The chemical problem at this site was how to grip a helix that mixes acidic and basic side chains with exposed aromatic rings, along with the loops beside it. The target was a bacterial protein containing a polymerase beta nucleotidyltransferase domain, and the binder was an antibody Fv.

Our target sequence: MRPPISNEVVDQEIGKAVDFLSHWPGVRRIWLFGSAAKGRRLDWRSDLDFAVEGMSSNERYRAWSELDERMRIPIDLVLLETADPAVRAEVLRWGKLLYEA

Our starting antibody: VH: DVQLQESGPSLVKPSQTLSLTCSVTGDSITNGRWSWIRKFPGNRLEYMGYVADDEYTYYNPSLKSRISITRDTSKNQYYLDLNSVTTEDTATYYCANWGVQYWGQGTLVTVSA VL: DIVLTQSPATLSVTPGNSVSLSCRASQSIDIPPHWYQQKSHESPRLLIKYASELMSGIPSRFSGSGSGTDFTLSINSVETEDFGMYFCQQKEKNPATFGGGTKLEIK

In silico complex, binder last:
């Protein structure tokens, strides 16, 4: 059993993601959601889950892929405007707002 | 300019451990994830896994019980250990960054009795 | 695992003619696949990202298209330096996977 990822690594990677996404054209808000937002300890199977508002829908896959290439922890990226209603509700209710323009 | 270079033995006997080194210049291995990929005779490519931190690795489930990927940040190197090899592990081994934009030159490892 | 099936396995062409190489994913993917070229005794070279985005320095005779599960690499007017192996790749889901490759060879 491998130990959980250190909180310092997780925090560094969250900071990196916010810096990247906040400079993407149109992004107004960024949330962390999922296990990391709930304070759960992450391991090798974990992703960091981000939601953004303001990004054009046809750019999500590029932003996702290019951010993921820079990250030590795999990431998922959803657009709040087009997310499944359950995911949108989770983000708005339980997500941590990381950035607002 | 990022460069990766593999080093290690070219011949390994069955049941032994295959051990390779990747030396990285032009970037720190503390940035992102660093991978091993192999190409079999017949041109099939297989993604083996990556190291992202001393304690954070991903291994292809097909190799999970036999593979270890580690790093030494002071040397800017990362390593592949593949245990209990058979002739089916004969391949050219590449190191690459996770984005698979930068590849090493590749090193052929033959597993032969 | 996401399986990428490339066809044909081998494609023989006379320089100057055009070809298309197929890559089919076993399930729909949101991040379109990348294409790599590998010549003899060389490492793979990234040609195209996201199915259709040509990398800097790659000749304009290369192009890519496709969506969902079906993707195509096209080479307009093949040149002698284009012969070699071509692979598609996804890294949306672990493990990252490559197609079986298409060998482009002189007719």
């Amino acid at each position: 059993m491998r130990p959980p990822i250190s909180n310092e690594v997780v925090d560094q990677e969250i900071g990196k993601a916010v810096d990247f996404l906040s400079h993407w054209p149109g992004v107004r808000r960024i949330w962390l959601f999922g296990s990391a937002a709930k304070g759960r300890r992450l391991d090798w199977r974990s992703d960091l889950d981000f939601a953004v508002e303001g990004m054009s829908s046809n750019e999500r896959y590029r932003a996702w892929s290019e951010l993921d290439e820079r990250m030590r922890i795999p990431i998922d990226l959803v657009l709040l405007e087009t997310a499944d209603p359950a995911v949108r509700a989770e983000v708005l209710r339980w997500g941590k707002l990381l950035y607002e323009a | 300019d990022v460069q990766l270079q593999e080093s290690g033995p070219s011949l390994v006997k069955p049941s032994q451990t295959l051990s390779l080194t990747c030396s990285v210049t032009g970037d720190s291995i503390t940035n992102g994830r660093w991978s091993w990929i192999r190409k079999f005779p017949g041109n099939r490519l297989e993604y083996m896994g990556y190291v992202a931190d001393d304690e954070y690795t991903y291994y292809n489930p097909s190799l999970k019980s036999r593979i270890s990927i580690t790093r030494d940040t002071s040397k800017n190197q990362y390593y592949l250990d593949l245990n209990s090899v058979t002739t089916e592990d004969t391949a050219t081994y590449y190191c690459a960054n996770w984005g698979v934009q930068y590849w090493g030159q590749g090193t052929l490892v033959t597993v032969s009795a | 695992d996401i399986v990428l099936t490339q066809s044909p396995a081998t494609l023989s062409v006379t320089p100057g003619n055009s070809v298309s190489l197929s890559c089919r994913a076993s399930q729909s993917i949101d991040i379109p696949p990348h294409w790599y070229q590998q010549k003899s005794h060389e490492s793979p070279r990234l040609l195209i990202k996201y199915a259709s985005e040509l990398m800097s320095g790659i000749p304009s005779r290369f192009s890519g298209s496709g969506s969902g599960t079906d993707f195509t690499l096209s080479i307009n007017s093949v040149e002698t330096e284009d012969f070699g192996m071509y692979f598609c790749q996804q890294k949306e889901k672990n493990p990252a996977t490559f197609g079986g490759g298409t060998k482009l060879e002189i007719k």

All structures and binding effects here were computed estimates, untested by experiment. Numbering runs sequentially along each chain. HC and LC mark the antibody's heavy and light chains, and residues without a prefix belong to the target.

We began with two replacements, LC P32G and LC Y50S. The predicted effect was a far looser hold. LC P32, in CDR-L1, had rested on Y61, while LC Y50, in CDR-L2, had covered Y61, R62 and S65 and hydrogen-bonded to S65 and E66. With both rings gone, the mutant found no reliable pose, so we kept the starting antibody as the working design.

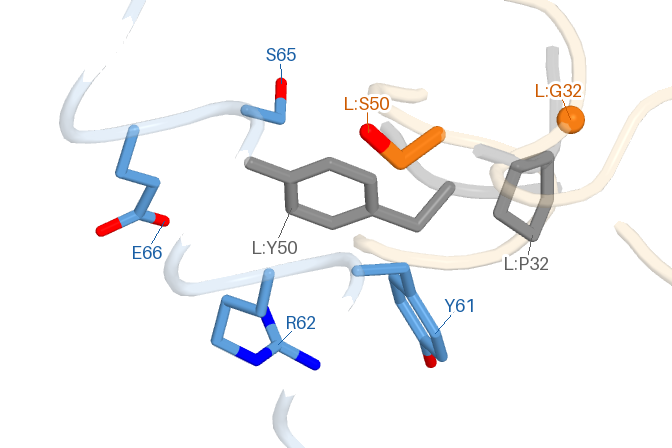
LC Y50S and LC P32G, overlaid on the earlier pose, with old side chains gray, new ones orange, and target Y61, R62, S65 and E66 blue. The close-ups each come from a single predicted structure, whose polar contacts are dashed; a bond that most other predictions lack is treated as absent in the text.

The computed verdict on HC G32T, in CDR-H1, was improved binding. Glycine had only grazed R70, M71 and R72. Threonine packed against R70 and hydrogen-bonded to the backbone of E69 and M71, plausibly securing the helix end. HC N31 also gained a backbone hydrogen bond to K16, and LC K49 a salt bridge to E66. This became the working design.

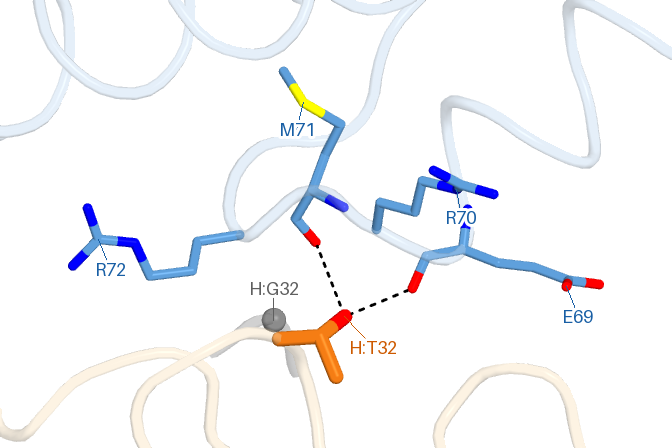
HC G32T beside E69, R70, M71 and R72.

With HC Y50R and HC D53E, both in CDR-H2, much predicted affinity was lost. The arginine made no lasting contact where tyrosine had brushed P74. Glutamate kept aspartate's charge but lay against W44, giving up the salt bridge to R72. HC R33 and HC A52 also stopped packing on R72, suggesting a wider disturbance.

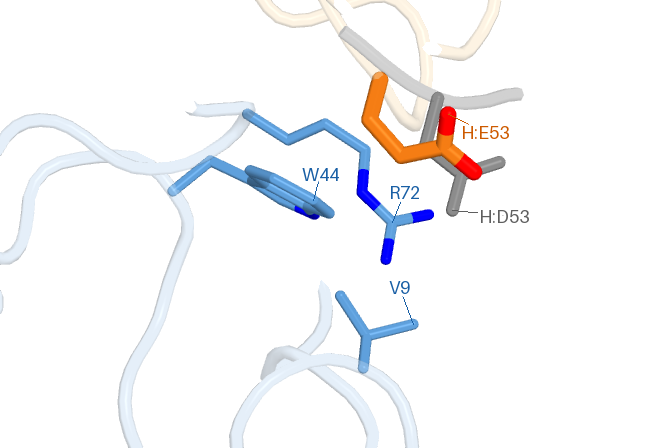
HC D53E with V9, W44 and R72.

Next came HC R33N with LC Y50H, and the modeled hold was far looser. HC R33, in CDR-H1, had paired with D68, hydrogen-bonded to the backbone of D68 and M71, and lain against R72 and P74. Asparagine lacks that reach and charge, and histidine is smaller than the tyrosine it displaced. No dependable pose emerged, and either replacement could have been responsible.

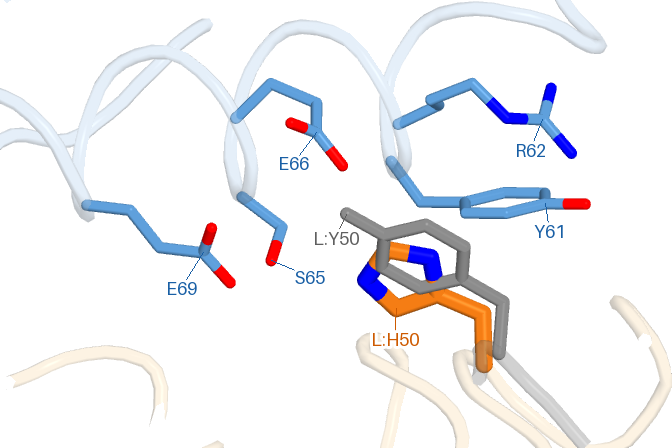
LC Y50H, overlaid on the earlier pose, near Y61, R62, S65 and E66.

For HC W98Y, in CDR-H3, the predicted verdict was reduced binding. Tyrosine preserved the hydrogen bond to D68 and the packing on E69. Across the interface, however, LC D30 lost its salt bridge to R60, and LC I31 and LC K91 lost packing. Perhaps the larger indole helped seat both chains.

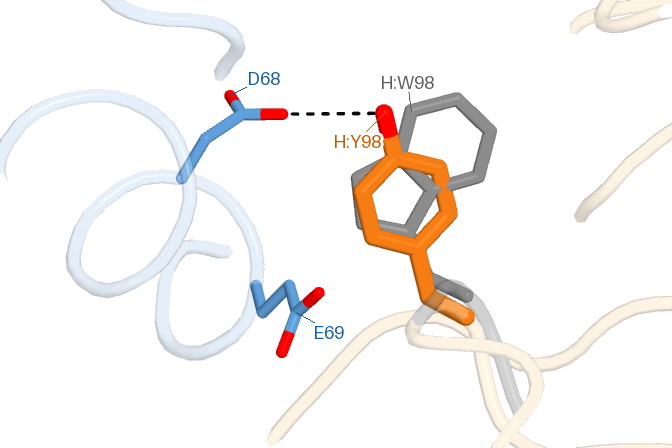
HC W98Y against D68 and E69.

As a result of HC Y56A, HC W98S and LC Y50L, expected affinity fell. Alanine abandoned the CDR-H2 tyrosine's contacts with I5, S6 and V9. Serine still reached E69 but no longer bonded to D68. Leucine covered R62 and S65, yet had no hydroxyl for hydrogen bonding. With three aromatics removed together, we could not apportion the cost.

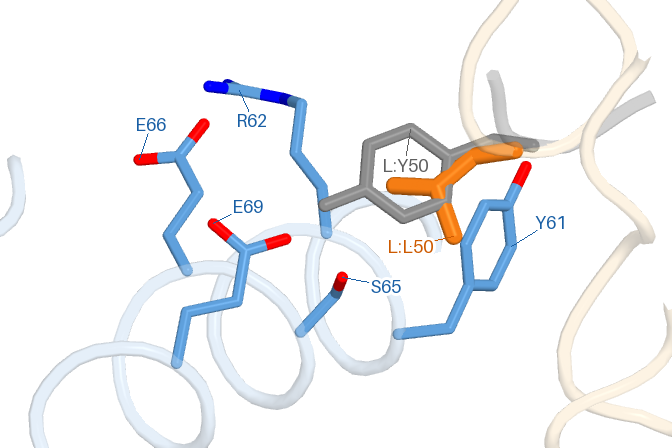
LC Y50L near Y61, R62, S65 and E66.

We then came to HC T57I, LC I31V and LC P95Q. The predicted hold was tighter. HC I57, in CDR-H2, made a backbone hydrogen bond to R2, while LC Q95, in CDR-L3, stayed off the target like the proline before it. In CDR-L1, valine packed on Y61 and W64, where isoleucine had met W64 and S65. LC K91 also gained a salt bridge to D68. All three replacements entered the working design, sharing the credit.

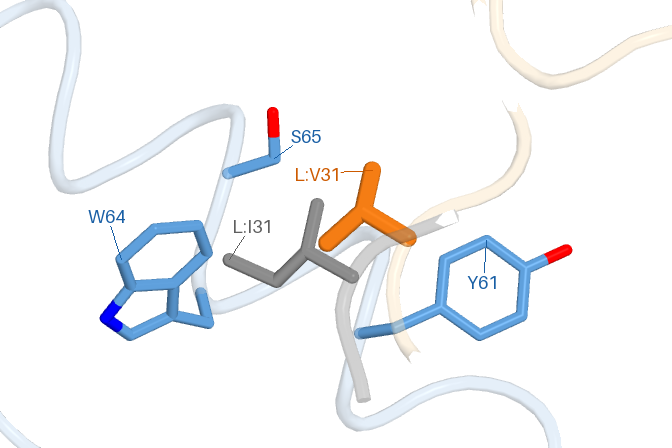
LC I31V with Y61, W64 and S65.

The modeled verdict on HC T32S was essentially unchanged binding. Serine merely skimmed R72 and lost threonine's hydrogen bond to the E69 backbone, so that bond seemed dispensable in this background. We retained threonine.

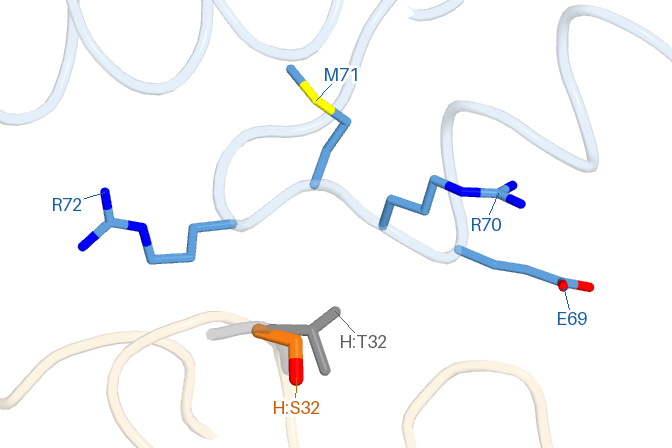
HC T32S beside E69, R70, M71 and R72.

Following HC R33Q and LC Y50R, predicted affinity dropped sharply. Glutamine could not form a salt bridge with D68, and arginine put positive charge where tyrosine had lain against R62. These were plausible liabilities, but the mutant had no trustworthy pose in which to check them.

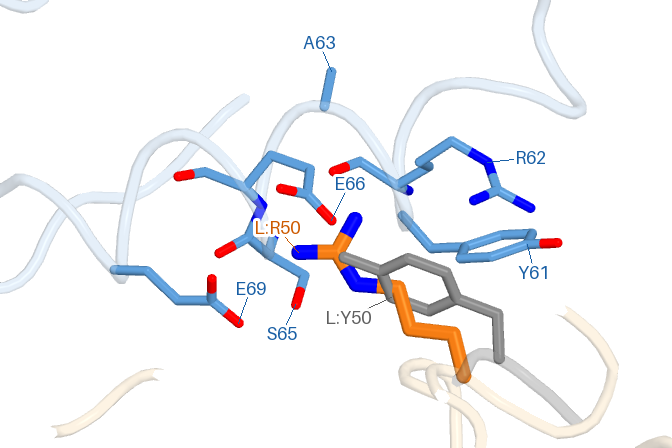
LC Y50R, overlaid on the earlier pose, near Y61, R62, S65 and E66.

Another mutant combined LC D30V with LC Y50S, and its computed hold was much looser. Valine forfeited the CDR-L1 salt bridge to R60, and serine only grazed S65. The salt bridges from LC K49 to E66 and LC E53 to R62 vanished too, as though the light chain had loosened along the helix.

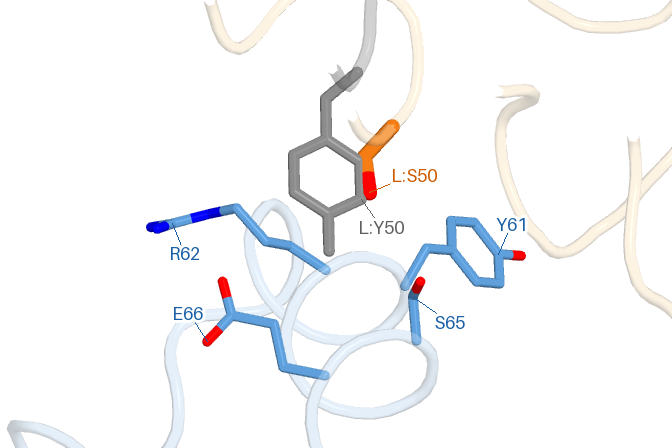
LC Y50S with Y61, R62, S65 and E66.

On HC W98H with LC Y50E, the predicted verdict was greatly reduced binding. Histidine kept the hydrogen bond to D68 but lost tryptophan's packing. Glutamate formed a salt bridge with R62, yet also sat near the like charge of E66. Satisfying one charge on this mixed surface apparently could not make up for what was lost.

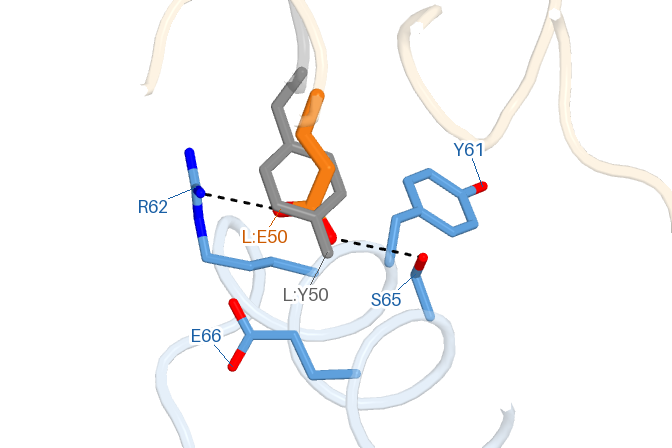
LC Y50E among Y61, R62, S65 and E66.

With HC G99S and LC V31I, modeled affinity was lost. In CDR-H3, serine hydrogen-bonded to E69, which glycine had hardly met, but HC W98 lost its bond to D68 and LC K49 its bridge to E69. Isoleucine traded Y61 back for S65. The new hydrogen bond thus came at the expense of established ones, though neither replacement was isolated.

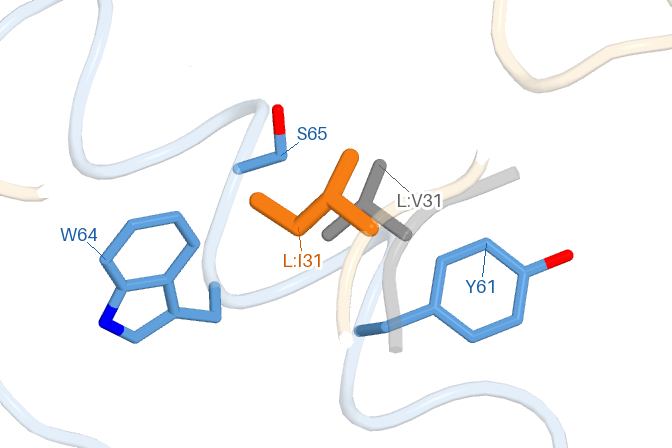
LC V31I with Y61, W64 and S65.

Then came HC G99L alone, with a looser predicted hold. Leucine added packing on E69, but the hydrogen bond from HC W98 shifted to the D68 backbone, and LC K91 lost its bonds to S65. Together with the serine mutant, this suggested that a side chain here disturbed its neighbors.

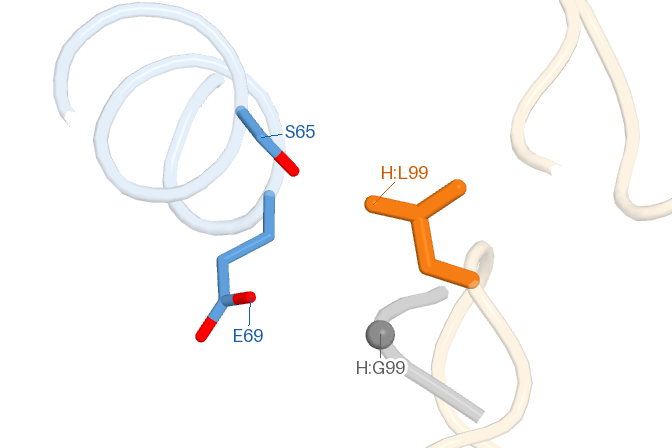
HC G99L near S65 and E69.

The computed verdict on HC T32G with LC N94H was binding about unchanged. Glycine gave up the bond to E69, and HC N31 its bond to K16. Histidine, in CDR-L3, brushed W44 and P74, where asparagine had brushed only P74. Threonine's earlier advantage may have depended on its background, or histidine may have offset the loss. Neither replacement was adopted.

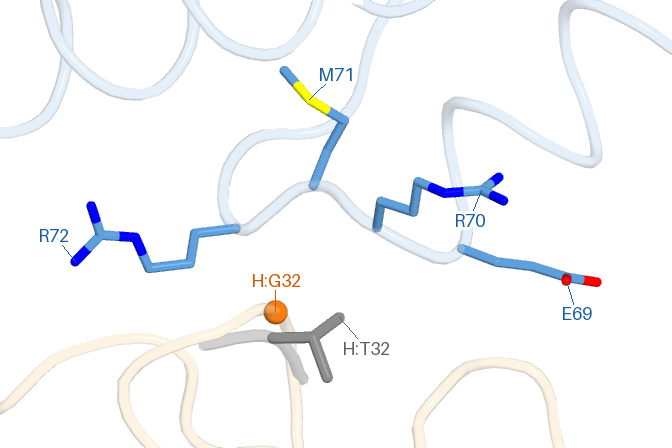
HC T32G beside E69, R70, M71 and R72.

As a result of HC V100L and LC N94H, predicted affinity was gained. Neither valine nor leucine at this CDR-H3 position held a target contact, and histidine again met W44 and P74 only lightly. The contacts did not explain the gain. We carried both into the working design.

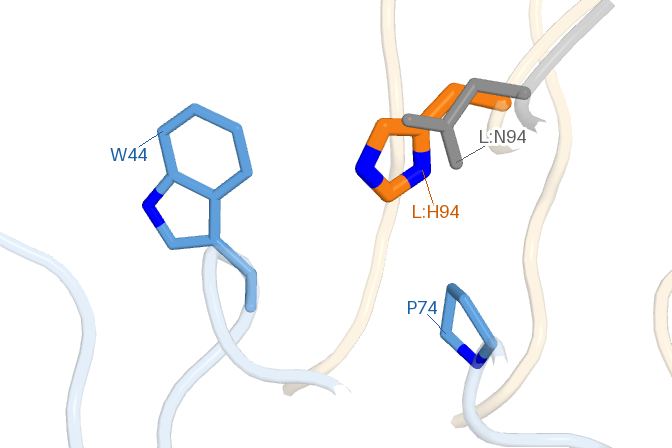
LC N94H near W44 and P74.

We next saw HC T32G with LC D30E. The modeled hold was neither appreciably tighter nor looser. Glycine again lost the bond to E69, while glutamate preserved the salt bridge to R60, which seemed to accept either acid. The working design stayed as it was.

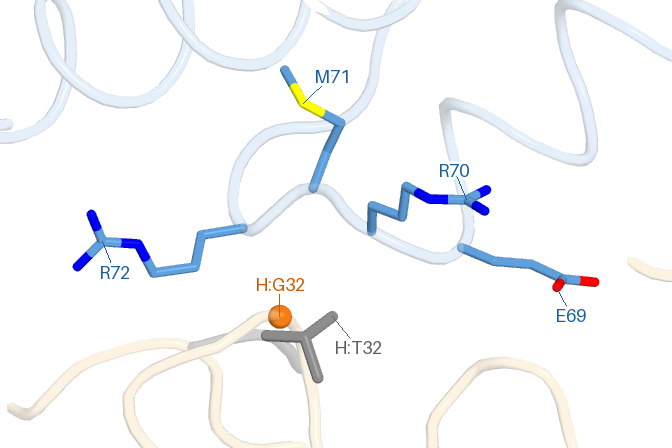
HC T32G with E69, R70, M71 and R72.

For HC Y50D, the expected verdict was reduced binding. Tyrosine had scarcely reached P74, and aspartate made no stable contact. Yet HC Y56 lost its packing on P74 and its hydrogen bond to the W44 backbone. As with the arginine mutant, the damage appeared in neighbors, suggesting that HC Y50 supported CDR-H2.

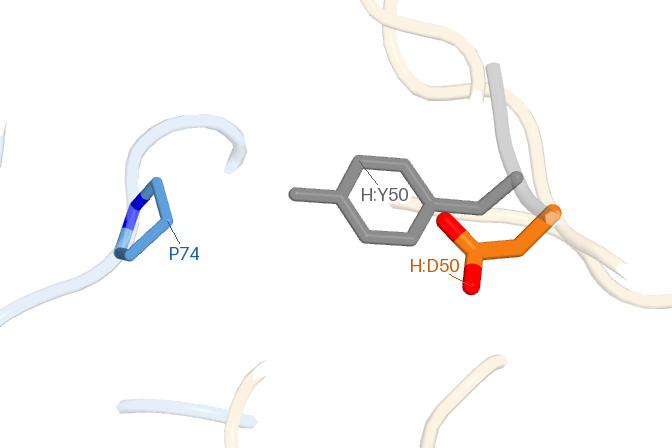
HC Y50D near P74.

With HC T32I, LC K49V and LC E53P, a great deal of predicted affinity was lost. Isoleucine packed on R70 in place of bonding to E69. Valine removed the framework lysine's salt bridges to E66 and E69, and proline removed the CDR-L2 bridge to R62. Since HC position 32 had tolerated other residues, the lost charges were the likelier cause, though that remained an inference.

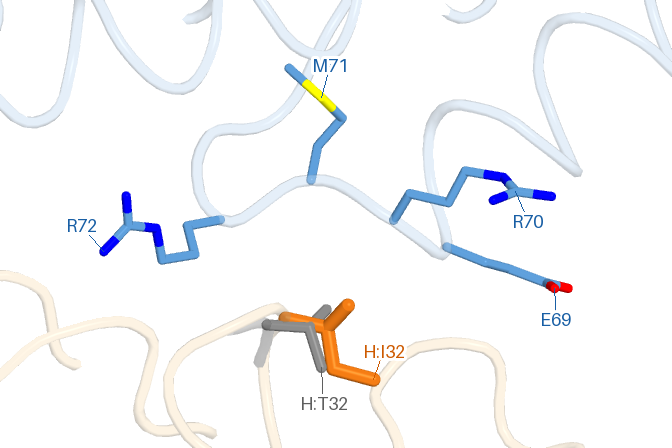
HC T32I beside E69, R70, M71 and R72.

The best design overall therefore carried HC G32T, T57I and V100L with LC I31V, N94H and P95Q. It was predicted to bind far better than the start, with a confidently modeled interface.

Its sequence: VH: DVQLQESGPSLVKPSQTLSLTCSVTGDSITNTRWSWIRKFPGNRLEYMGYVADDEYIYYNPSLKSRISITRDTSKNQYYLDLNSVTTEDTATYYCANWGLQYWGQGTLVTVSA VL: DIVLTQSPATLSVTPGNSVSLSCRASQSIDVPPHWYQQKSHESPRLLIKYASELMSGIPSRFSGSGSGTDFTLSINSVETEDFGMYFCQQKEKHQATFGGGTKLEIK

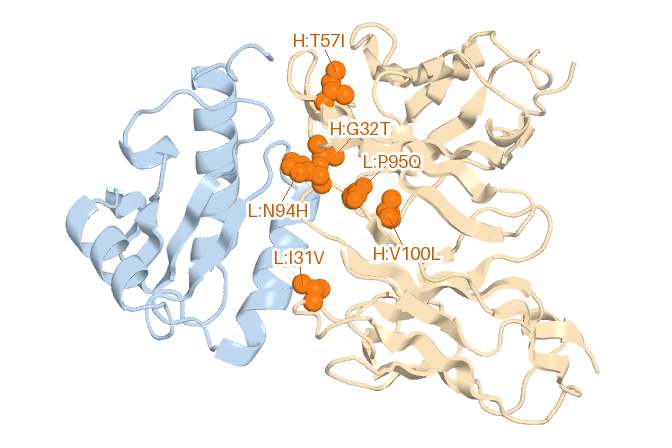
The final complex, with the target pale blue, the binder pale orange, and side chains that differ from the start as orange spheres.

So what did this target want? The predictions favored aromatics at LC Y50, lying across Y61, R62, S65 and E66 with a hydroxyl for hydrogen bonding, at HC W98, against D68 and E69, and at HC Y56, over I5, W44, I73 and P74. They favored matched charges: HC R33 and LC K91 for D68, LC K49 for E66 and E69, LC E53 for R62, and an acid at LC 30 for R60. Compact nonpolar residues at LC 31 and 32 suited the Y61 and W64 patch, while HC 32 accepted threonine, serine or glycine in later designs.

The models argued against shrinking the aromatics, stripping those charges, putting a charge at HC 50, or adding a side chain at HC G99. Every mutant lacking LC Y50 fared worse, although that residue, like HC R33, was never replaced alone. Above all, the predictions favored keeping this network intact, since a new contact seldom paid when its neighbors lost theirs.